# Mutating a minibinder against a Fretibacterium response regulator

The target, a response regulator from Fretibacterium (possibly a single domain of it): MPRNVFIIDDADFMIDMIRMILEDADYRVVGASTDSVIALSQLRELAVAPKPTAVDIVIVDLHMPKLDGFETVRRLREIFPTAKVLLVTANSSLPVALKARELKIDGFVVKPFEPEVLVEQIARLA

The starting design, an 84-residue minibinder: MKDEEIIEKLASKIEELFEEVKPLFDSDDEEIRKLVEEKFGNKPGKYINLAEYFLQELKQQGYGPEILLKIYEKFVELIKRFNQ

Structure prediction before any mutation:
């Protein structure tokens, strides 16, 4: 069962909260970053280490200061092509939904979300 | 220390904050709308951005993730009510 999760969200409290929700649901958070560029560097390190760490799921905040979430998804897939991507966003507009479909985003969670919704959506990716 | 008392006090402050900002956030006045956008930026969901700023401040004051989660759940409830 794929259970390794990486979290990318520019809010420290959101990372802490998502980590707590997911670890209580028996997921393993293998990394997190508030900065999408740093996150991609960390993902590369996980992939190329002598004993690589699998990353099964990446949670990505759509709105990031340095690199938007869609571009972050595009780049992380070059590192982990089989990772499932769960997009988190305050914006559920049609243009966002269409772009998520174009990029074949595996799951979608709208902020604000109940903890149960996060767990349900991530379980659907397994 | 009583976590339930802390959470109740913080939840009350959050609701007061939402009531104070609602006239500004819902204003049809173009000057007020521009001021709100200046203060909260061009980010989607101004109530969500307000909630995130509040929670980030609480984290910086040292509140732990259990309290932050309970406060977040309050924000979810309020945002649903205030976005109607």

The target site combines a hydrophobic helical surface (Phe13, Met14, Met17, Met20, Ile21), bordered by Asp12 and Asp16, with loops carrying Ala90, Asn91 and Lys111 through Glu114, followed by Pro115. The binder covers it mainly with helix 3 (Ile48, Glu52, Leu55, Gln56, Lys59) and helix 4 (Pro65, Glu66, Leu69, Tyr72, Val76, Ile79, Lys80).

All structures and changes in binding here are predictions, not measurements. Each trial mutates the best binder so far, called the template, and is compared with it.

## Trial 1: Gln56Leu, Leu69Ile, Tyr72Trp

Gln56Leu, Leu69Ile and Tyr72Trp leave computed binding about the same. In the template, Gln56 and Tyr72 hydrogen-bond to the target backbone at Asp12 and Phe113, while Leu69 touches the target's Met20 and Ile21. The variant's placement is uncertain, so its contacts cannot explain the tie. The template stays.

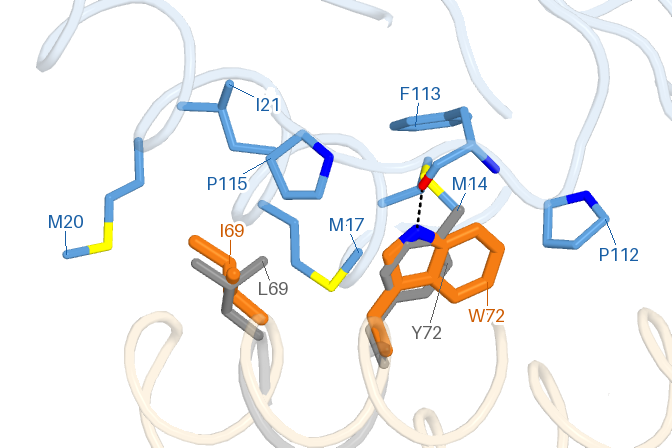
Tyr72Trp and Leu69Ile near Met17, Met20, Ile21 and Phe113, with old side chains gray, new ones orange and target residues blue. Here and below, any dashes link polar atoms that lie close in one sampled model; the discussion ignores those that don't recur across predictions.

## Trial 2: Lys59Phe, Tyr72Leu, Val76Ile

With Lys59Phe, Tyr72Leu and Val76Ile, predicted affinity is lower. Phenylalanine cannot keep Lys59's salt bridge to the target's Asp16, and leucine lacks Tyr72's hydroxyl. Either loss could matter, but no reliable pose emerges, and the mutations are dropped.

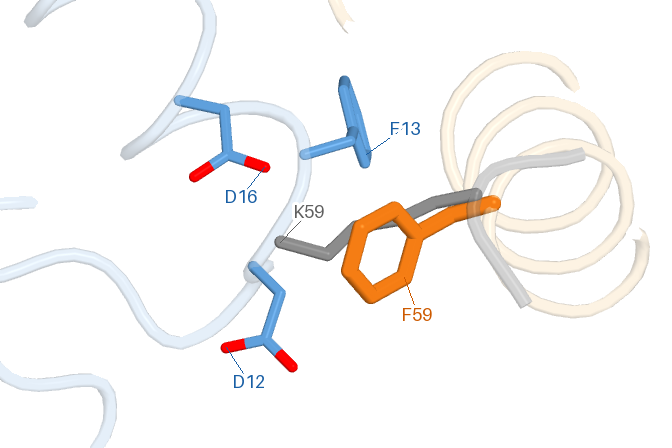
Lys59Phe, overlaid on the template's pose, beside target Asp12, Phe13 and Asp16.

## Trial 3: Glu52Pro, Glu73Gln

Glu52Pro and Glu73Gln make no real difference to the modelled interaction. Pro52 still touches the target's Phe13 but gives up the salt bridge to Lys111, and the binder's Ile48 loses contact with Ala90 and Lys111. Gln73 settles against the target's Pro115, which Glu73 only grazed. Losses and gains may cancel; neither mutation is kept.

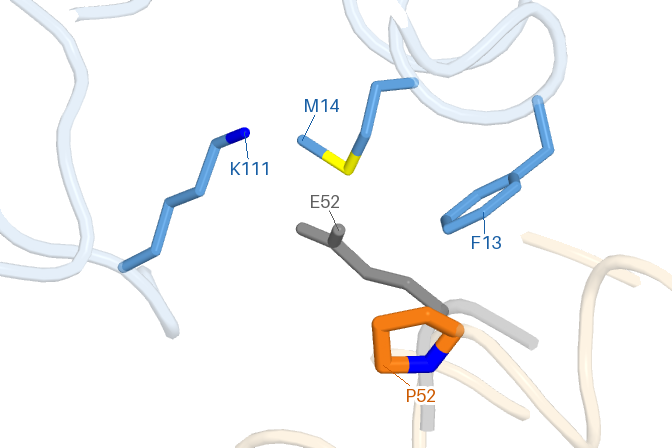
Glu52Pro with target Phe13, Met14 and Lys111.

## Trial 4: Gln56Lys, Lys59Arg

Gln56Lys with Lys59Arg is predicted to bind about as tightly as the template. Arg59 forms salt bridges to the target's Asp12 as well as Asp16, while Lys56 trades the backbone hydrogen bond at Asp12 for contact with Phe13. Extra positive charge looks suited to this acidic edge, yet brings no net gain and is not adopted.

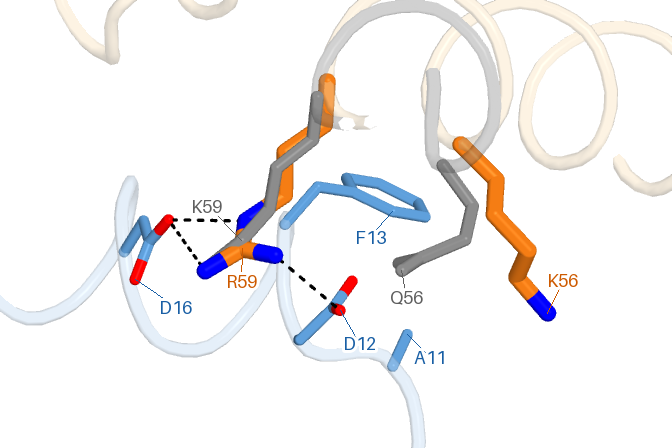
Lys59Arg and Gln56Lys beside target Asp12, Phe13 and Asp16.

## Trial 5: Pro65Thr

Pro65Thr makes computed binding go up. In helix 4, Pro65 touches only the target's Met20, whereas threonine also reaches Asp16 and Met17. A small side chain with both a methyl and a hydroxyl plausibly suits this boundary between hydrophobic and acidic surface. The gain comes despite the binder's Glu77 now lying near the target's like-charged Glu114. This becomes the template.

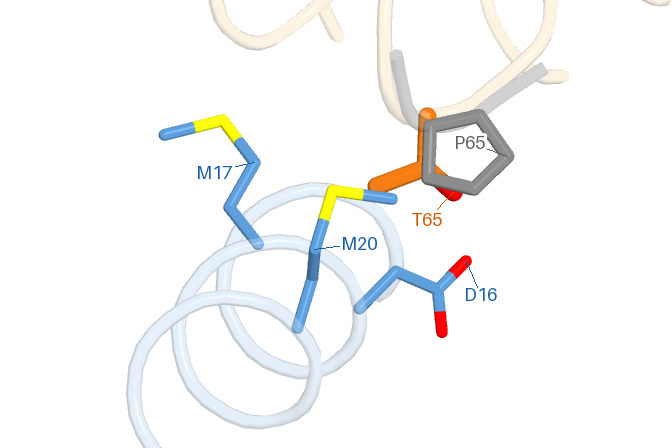
Pro65Thr with target Asp16, Met17 and Met20.

## Trial 6: Glu52Trp, Tyr72Met, Glu73Val

After Glu52Trp, Tyr72Met and Glu73Val, the modelled interaction gets much weaker. Tyr72 in this template lies against the target's Met14, Met17 and Pro112 while hydrogen-bonding to the Phe113 backbone. Methionine cannot reproduce that, and tryptophan replaces the partner of the target's Lys111 with a bulky ring. The variant has no dependable pose and is discarded, with the blame unassigned.

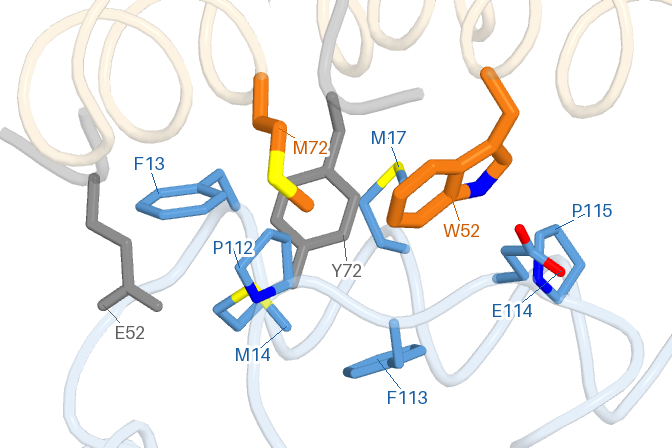
Tyr72Met and Glu52Trp among target Phe13, Met14, Met17 and Phe113.

## Trial 7: Thr65Ile, Glu66Asp, Tyr72Arg

Thr65Ile, Glu66Asp and Tyr72Arg send predicted affinity far lower. Thr65 and Glu66 both touch the target's Met20, and arginine would bring a charge into Tyr72's largely hydrophobic surroundings. That charge is a reasonable suspect, though the model cannot place this variant with any certainty. The template stands.

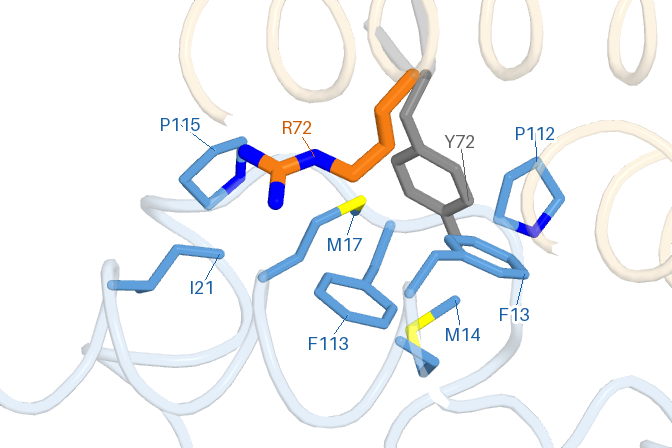
Tyr72Arg, superimposed on the template's pose, near target Met14, Met17, Pro112 and Phe113.

## Trial 8: Gly45Glu

Gly45Glu leaves predicted affinity essentially unchanged. Glycine in helix 3 hardly reaches the target's Ala90; glutamate rests against Ala90 and Asn91 and hydrogen-bonds to the target's His63. The binder's Glu77 also no longer sits close to Glu114. These apparently helpful changes do not account for the tie, and the mutation is set aside.

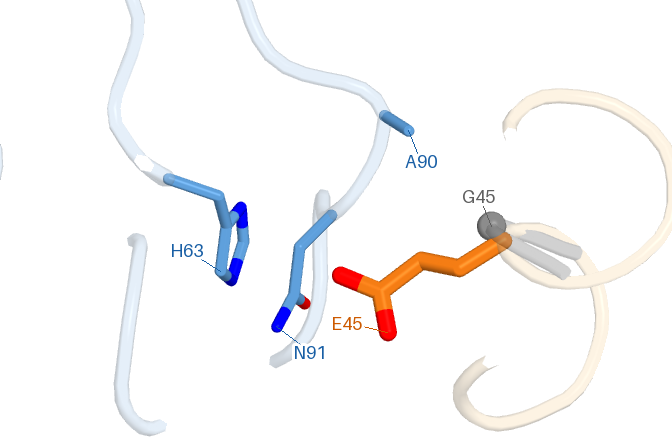
Gly45Glu with target His63, Ala90 and Asn91.

## Trial 9: Leu69Pro, Glu73Gln

The Leu69Pro, Glu73Gln variant is predicted to bind far more weakly. The template's Leu69 sits against the target's Met17 and Ile21. Proline would shrink that hydrophobic contact and could distort helix 4, making it the likelier cause, but the pose is unresolved. Both mutations are dropped.

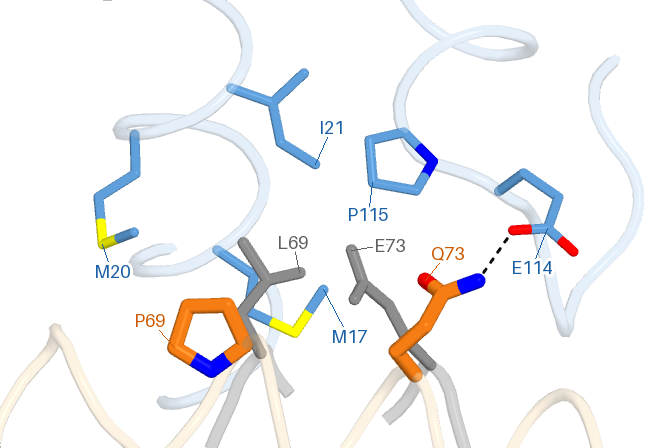
Leu69Pro and Glu73Gln facing target Met17, Ile21, Glu114 and Pro115.

## Trial 10: Val76Ile

With Val76Ile, computed binding holds steady. Valine touches the target's Pro112, and the slightly longer isoleucine extends to Phe113 and Glu114. There seems to be room for the extra carbon, but no clear reward, so the template keeps valine.

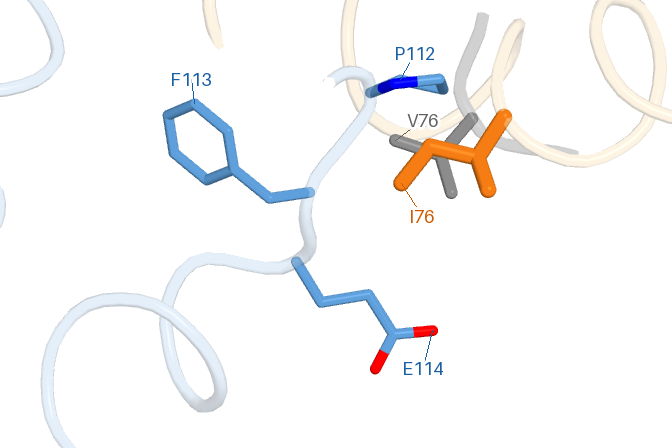
Val76Ile against target Pro112, Phe113 and Glu114.

## Trial 11: Glu52Asp, Leu55Lys

Glu52Asp and Leu55Lys make computed binding go down sharply. Both original residues lean on the target's Phe13. Aspartate keeps the charge but may be too short to serve both Phe13 and Lys111, while lysine puts a charge where leucine met the ring. Without a trustworthy pose these remain inferences, and the pair is rejected.

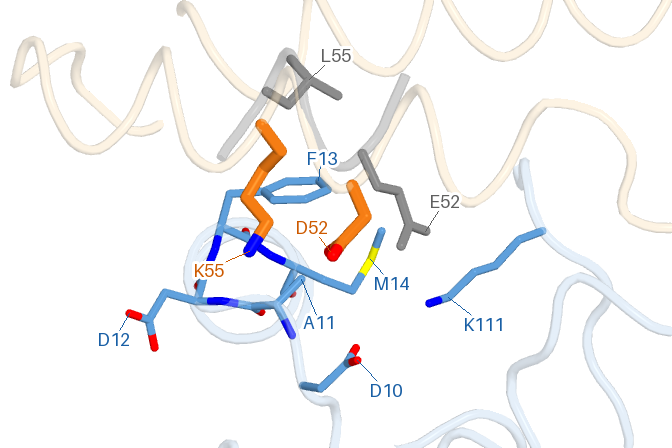
Glu52Asp and Leu55Lys, laid onto the template's pose, near target Phe13, Met14 and Lys111.

## Trial 12: Leu55Val, Glu73Tyr

For Leu55Val plus Glu73Tyr, predicted affinity is much lower. Valine is shorter than leucine, less favorable in a helix, and may fall short of the target's Phe13. Tyrosine could crowd the target's Pro115, which Glu73 touches. The binding geometry is uncertain, and neither is retained.

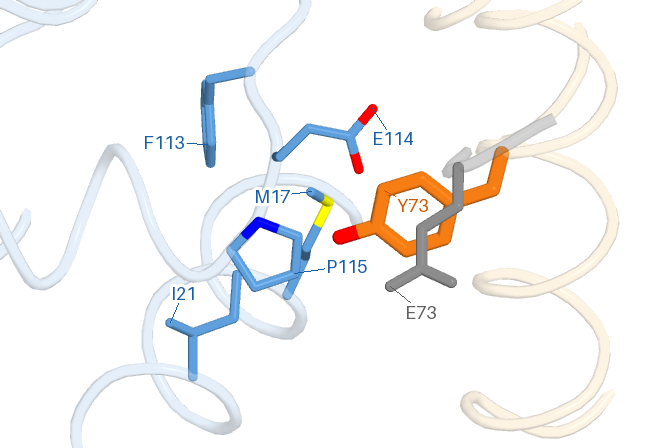
Glu73Tyr near target Phe113, Glu114 and Pro115.

## Trial 13: Tyr72Glu, Glu73Tyr

Tyr72Glu and Glu73Tyr weaken the modelled interaction greatly. Moving the ring one position along presumably cannot replace its contacts with the target's Met14, Met17 and Pro112, and it leaves a carboxylate facing that hydrophobic surface. No convincing pose is found, so this stays a hypothesis. The template is unchanged.

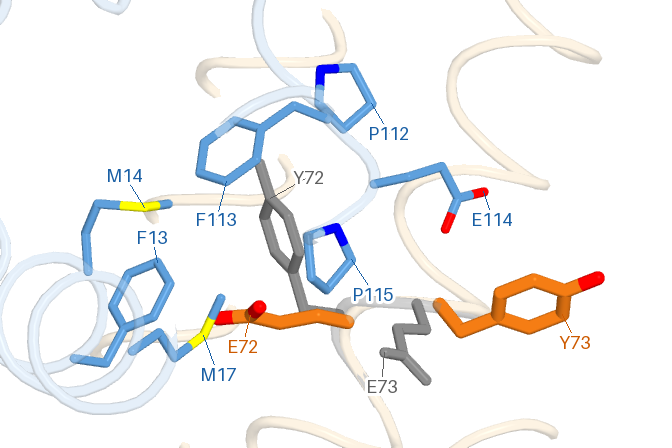
Tyr72Glu and Glu73Tyr, overlaid on the template's pose, with target Met14, Met17, Pro112 and Pro115.

## Trial 14: Glu66Ala

Glu66Ala has no appreciable effect on computed binding. Alanine still touches the target's Met20, suggesting that the carboxylate contributes little here. Elsewhere, the binder's Gln56 loses a contact with Phe13. Glutamate stays.

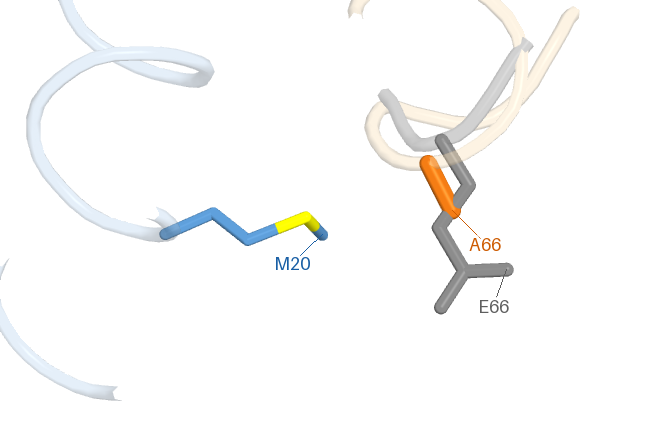
Glu66Ala beside target Met20.

## Trial 15: Glu52Phe

Glu52Phe alone is predicted to bind much more weakly. It removes the salt bridge to the target's Lys111 and puts a large ring beside Phe13. Proline also lost that bridge without a net penalty, albeit alongside Glu73Gln in an earlier template, so bulk may be part of the problem. The variant cannot be placed reliably and is discarded.

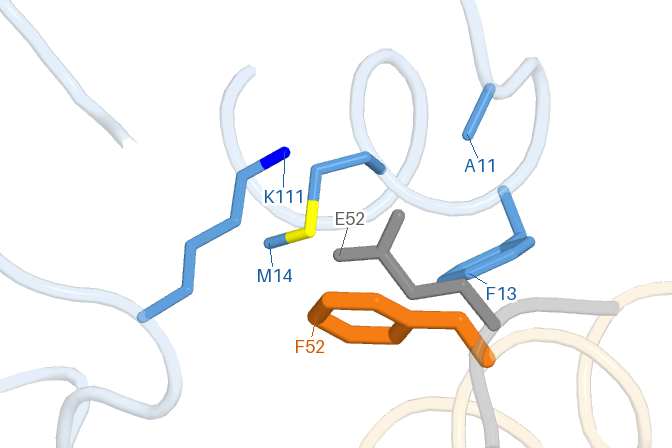
Glu52Phe among target Ala11, Phe13, Met14 and Lys111.

## Trial 16: Gly45Glu, Glu73Gln

With Gly45Glu and Glu73Gln together, the modelled interaction gets stronger. Glu45 meets the target's Ala90 and Asn91, Gln73 keeps the contact with Pro115, and the binder's Glu77 is no longer near Glu114. Since Gly45Glu alone tied on this same template, Gln73 appears to contribute, by itself or in combination, perhaps by removing negative charge near the target's Glu114. Both enter the template.

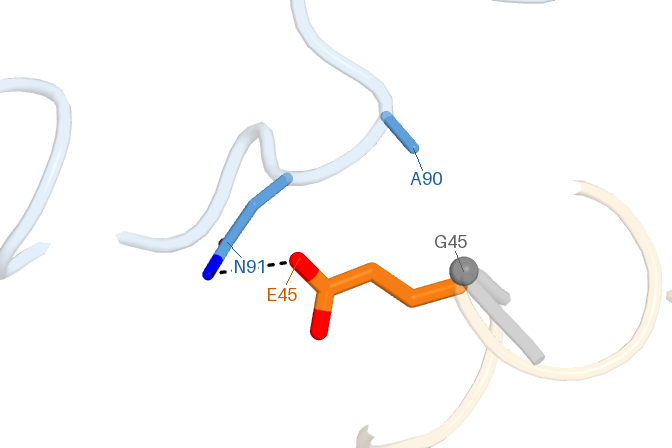
Gly45Glu beside target Ala90 and Asn91.

## Trial 17: Pro44Arg, Phe75Leu

Pro44Arg and Phe75Leu raise predicted affinity. In the loop before helix 3, Pro44 by now only brushes the target's Ala90, whereas the long arginine hydrogen-bonds to Ser92. Leu75 makes less contact with the target's Pro112 than Phe75 did. The new hydrogen bond is a possible explanation, but neither mutation is tested alone. Both are carried forward.

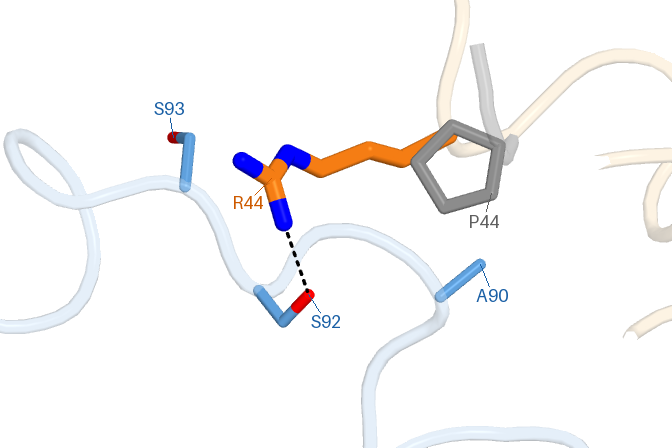
Pro44Arg near target Ala90, Ser92 and Ser93.

## Trial 18: Phe54Ile, Lys59Tyr, Val76Ile

Given Phe54Ile, Lys59Tyr and Val76Ile, computed binding goes up. Tyr59 lies against the target's Asp12, Phe13 and Asp16, replacing the Asp16 salt bridge with a hydrogen bond that phenylalanine's side chain could not make. Ile76 again spans the target's Pro112 to Glu114, while position 54 has no consistent target contact before or after.

Elsewhere, the binder's Glu52 gains packing against Met14 and Lys111, Leu69 picks up Met20, and Arg44 loses its bond to Ser92. Tyr59 is an appealing explanation, but the credit cannot be divided. All three are kept.

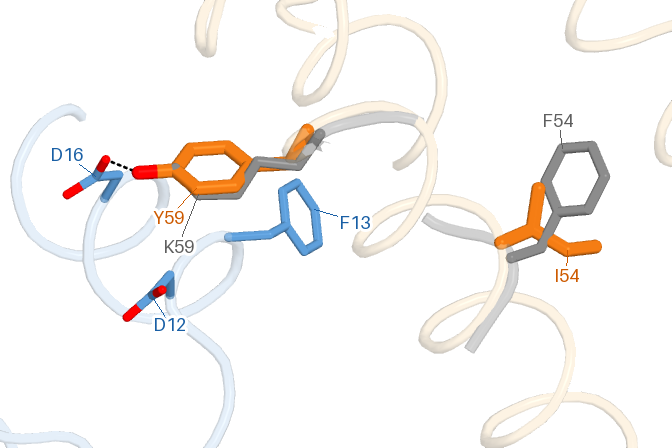
Lys59Tyr and Phe54Ile, with target Asp12, Phe13 and Asp16.

## The resulting design

The best design is the product of trial 18: MKDEEIIEKLASKIEELFEEVKPLFDSDDEEIRKLVEEKFGNKREKYINLAEYILQELYQQGYGTEILLKIYQKLIELIKRFNQ

It carries Pro44Arg, Gly45Glu, Phe54Ile, Lys59Tyr, Pro65Thr, Glu73Gln, Phe75Leu and Val76Ile. It is predicted to bind far more tightly than the starting design, and its interface is modelled with confidence.

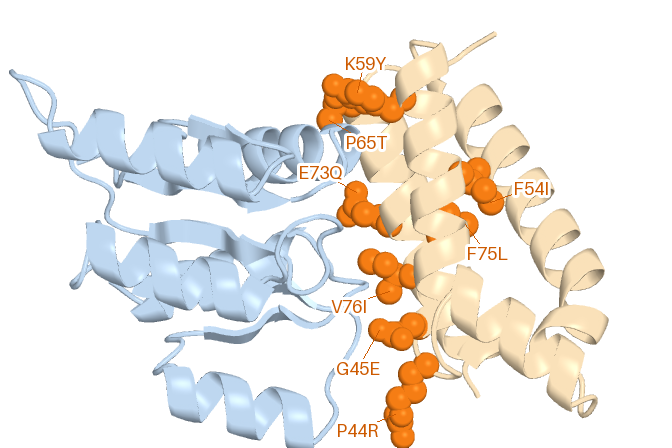
The final complex, with the target pale blue, the binder pale orange and side chains that differ from the start as orange spheres.

## What this target wants from a binder

The predictions favor hydrophobic coverage at the center: binder Leu55 and Leu68 on the target's Phe13, Leu69 on Met17, Met20 and Ile21, and Ile48, Ile76 and Ile79 around Pro112. Binder Tyr72 combines ring packing with a hydrogen bond to the target's Phe113 backbone. It is never mutated alone, but only the variant with another aromatic there, tryptophan, holds level, and with a doubtful pose.

Around that center, the models favor side chains that both pack and make polar contacts. Binder Glu52 pairs with the target's Lys111, Gln56 bonds to the backbone of Asp12 and Phe13, Tyr59 to Asp16, and the neutral Gln73 to Glu114. Small, polar Thr65 is the one gain shown by a lone mutation. Binder position 66 tolerates alanine, and 76 takes valine or isoleucine.

The clearest thing to avoid is a bulky aromatic at binder position 52. On evidence from combined mutations, the predictions also disfavor a charged or shortened residue at 55, proline at 69, a nonaromatic residue at 72 and tyrosine at 73.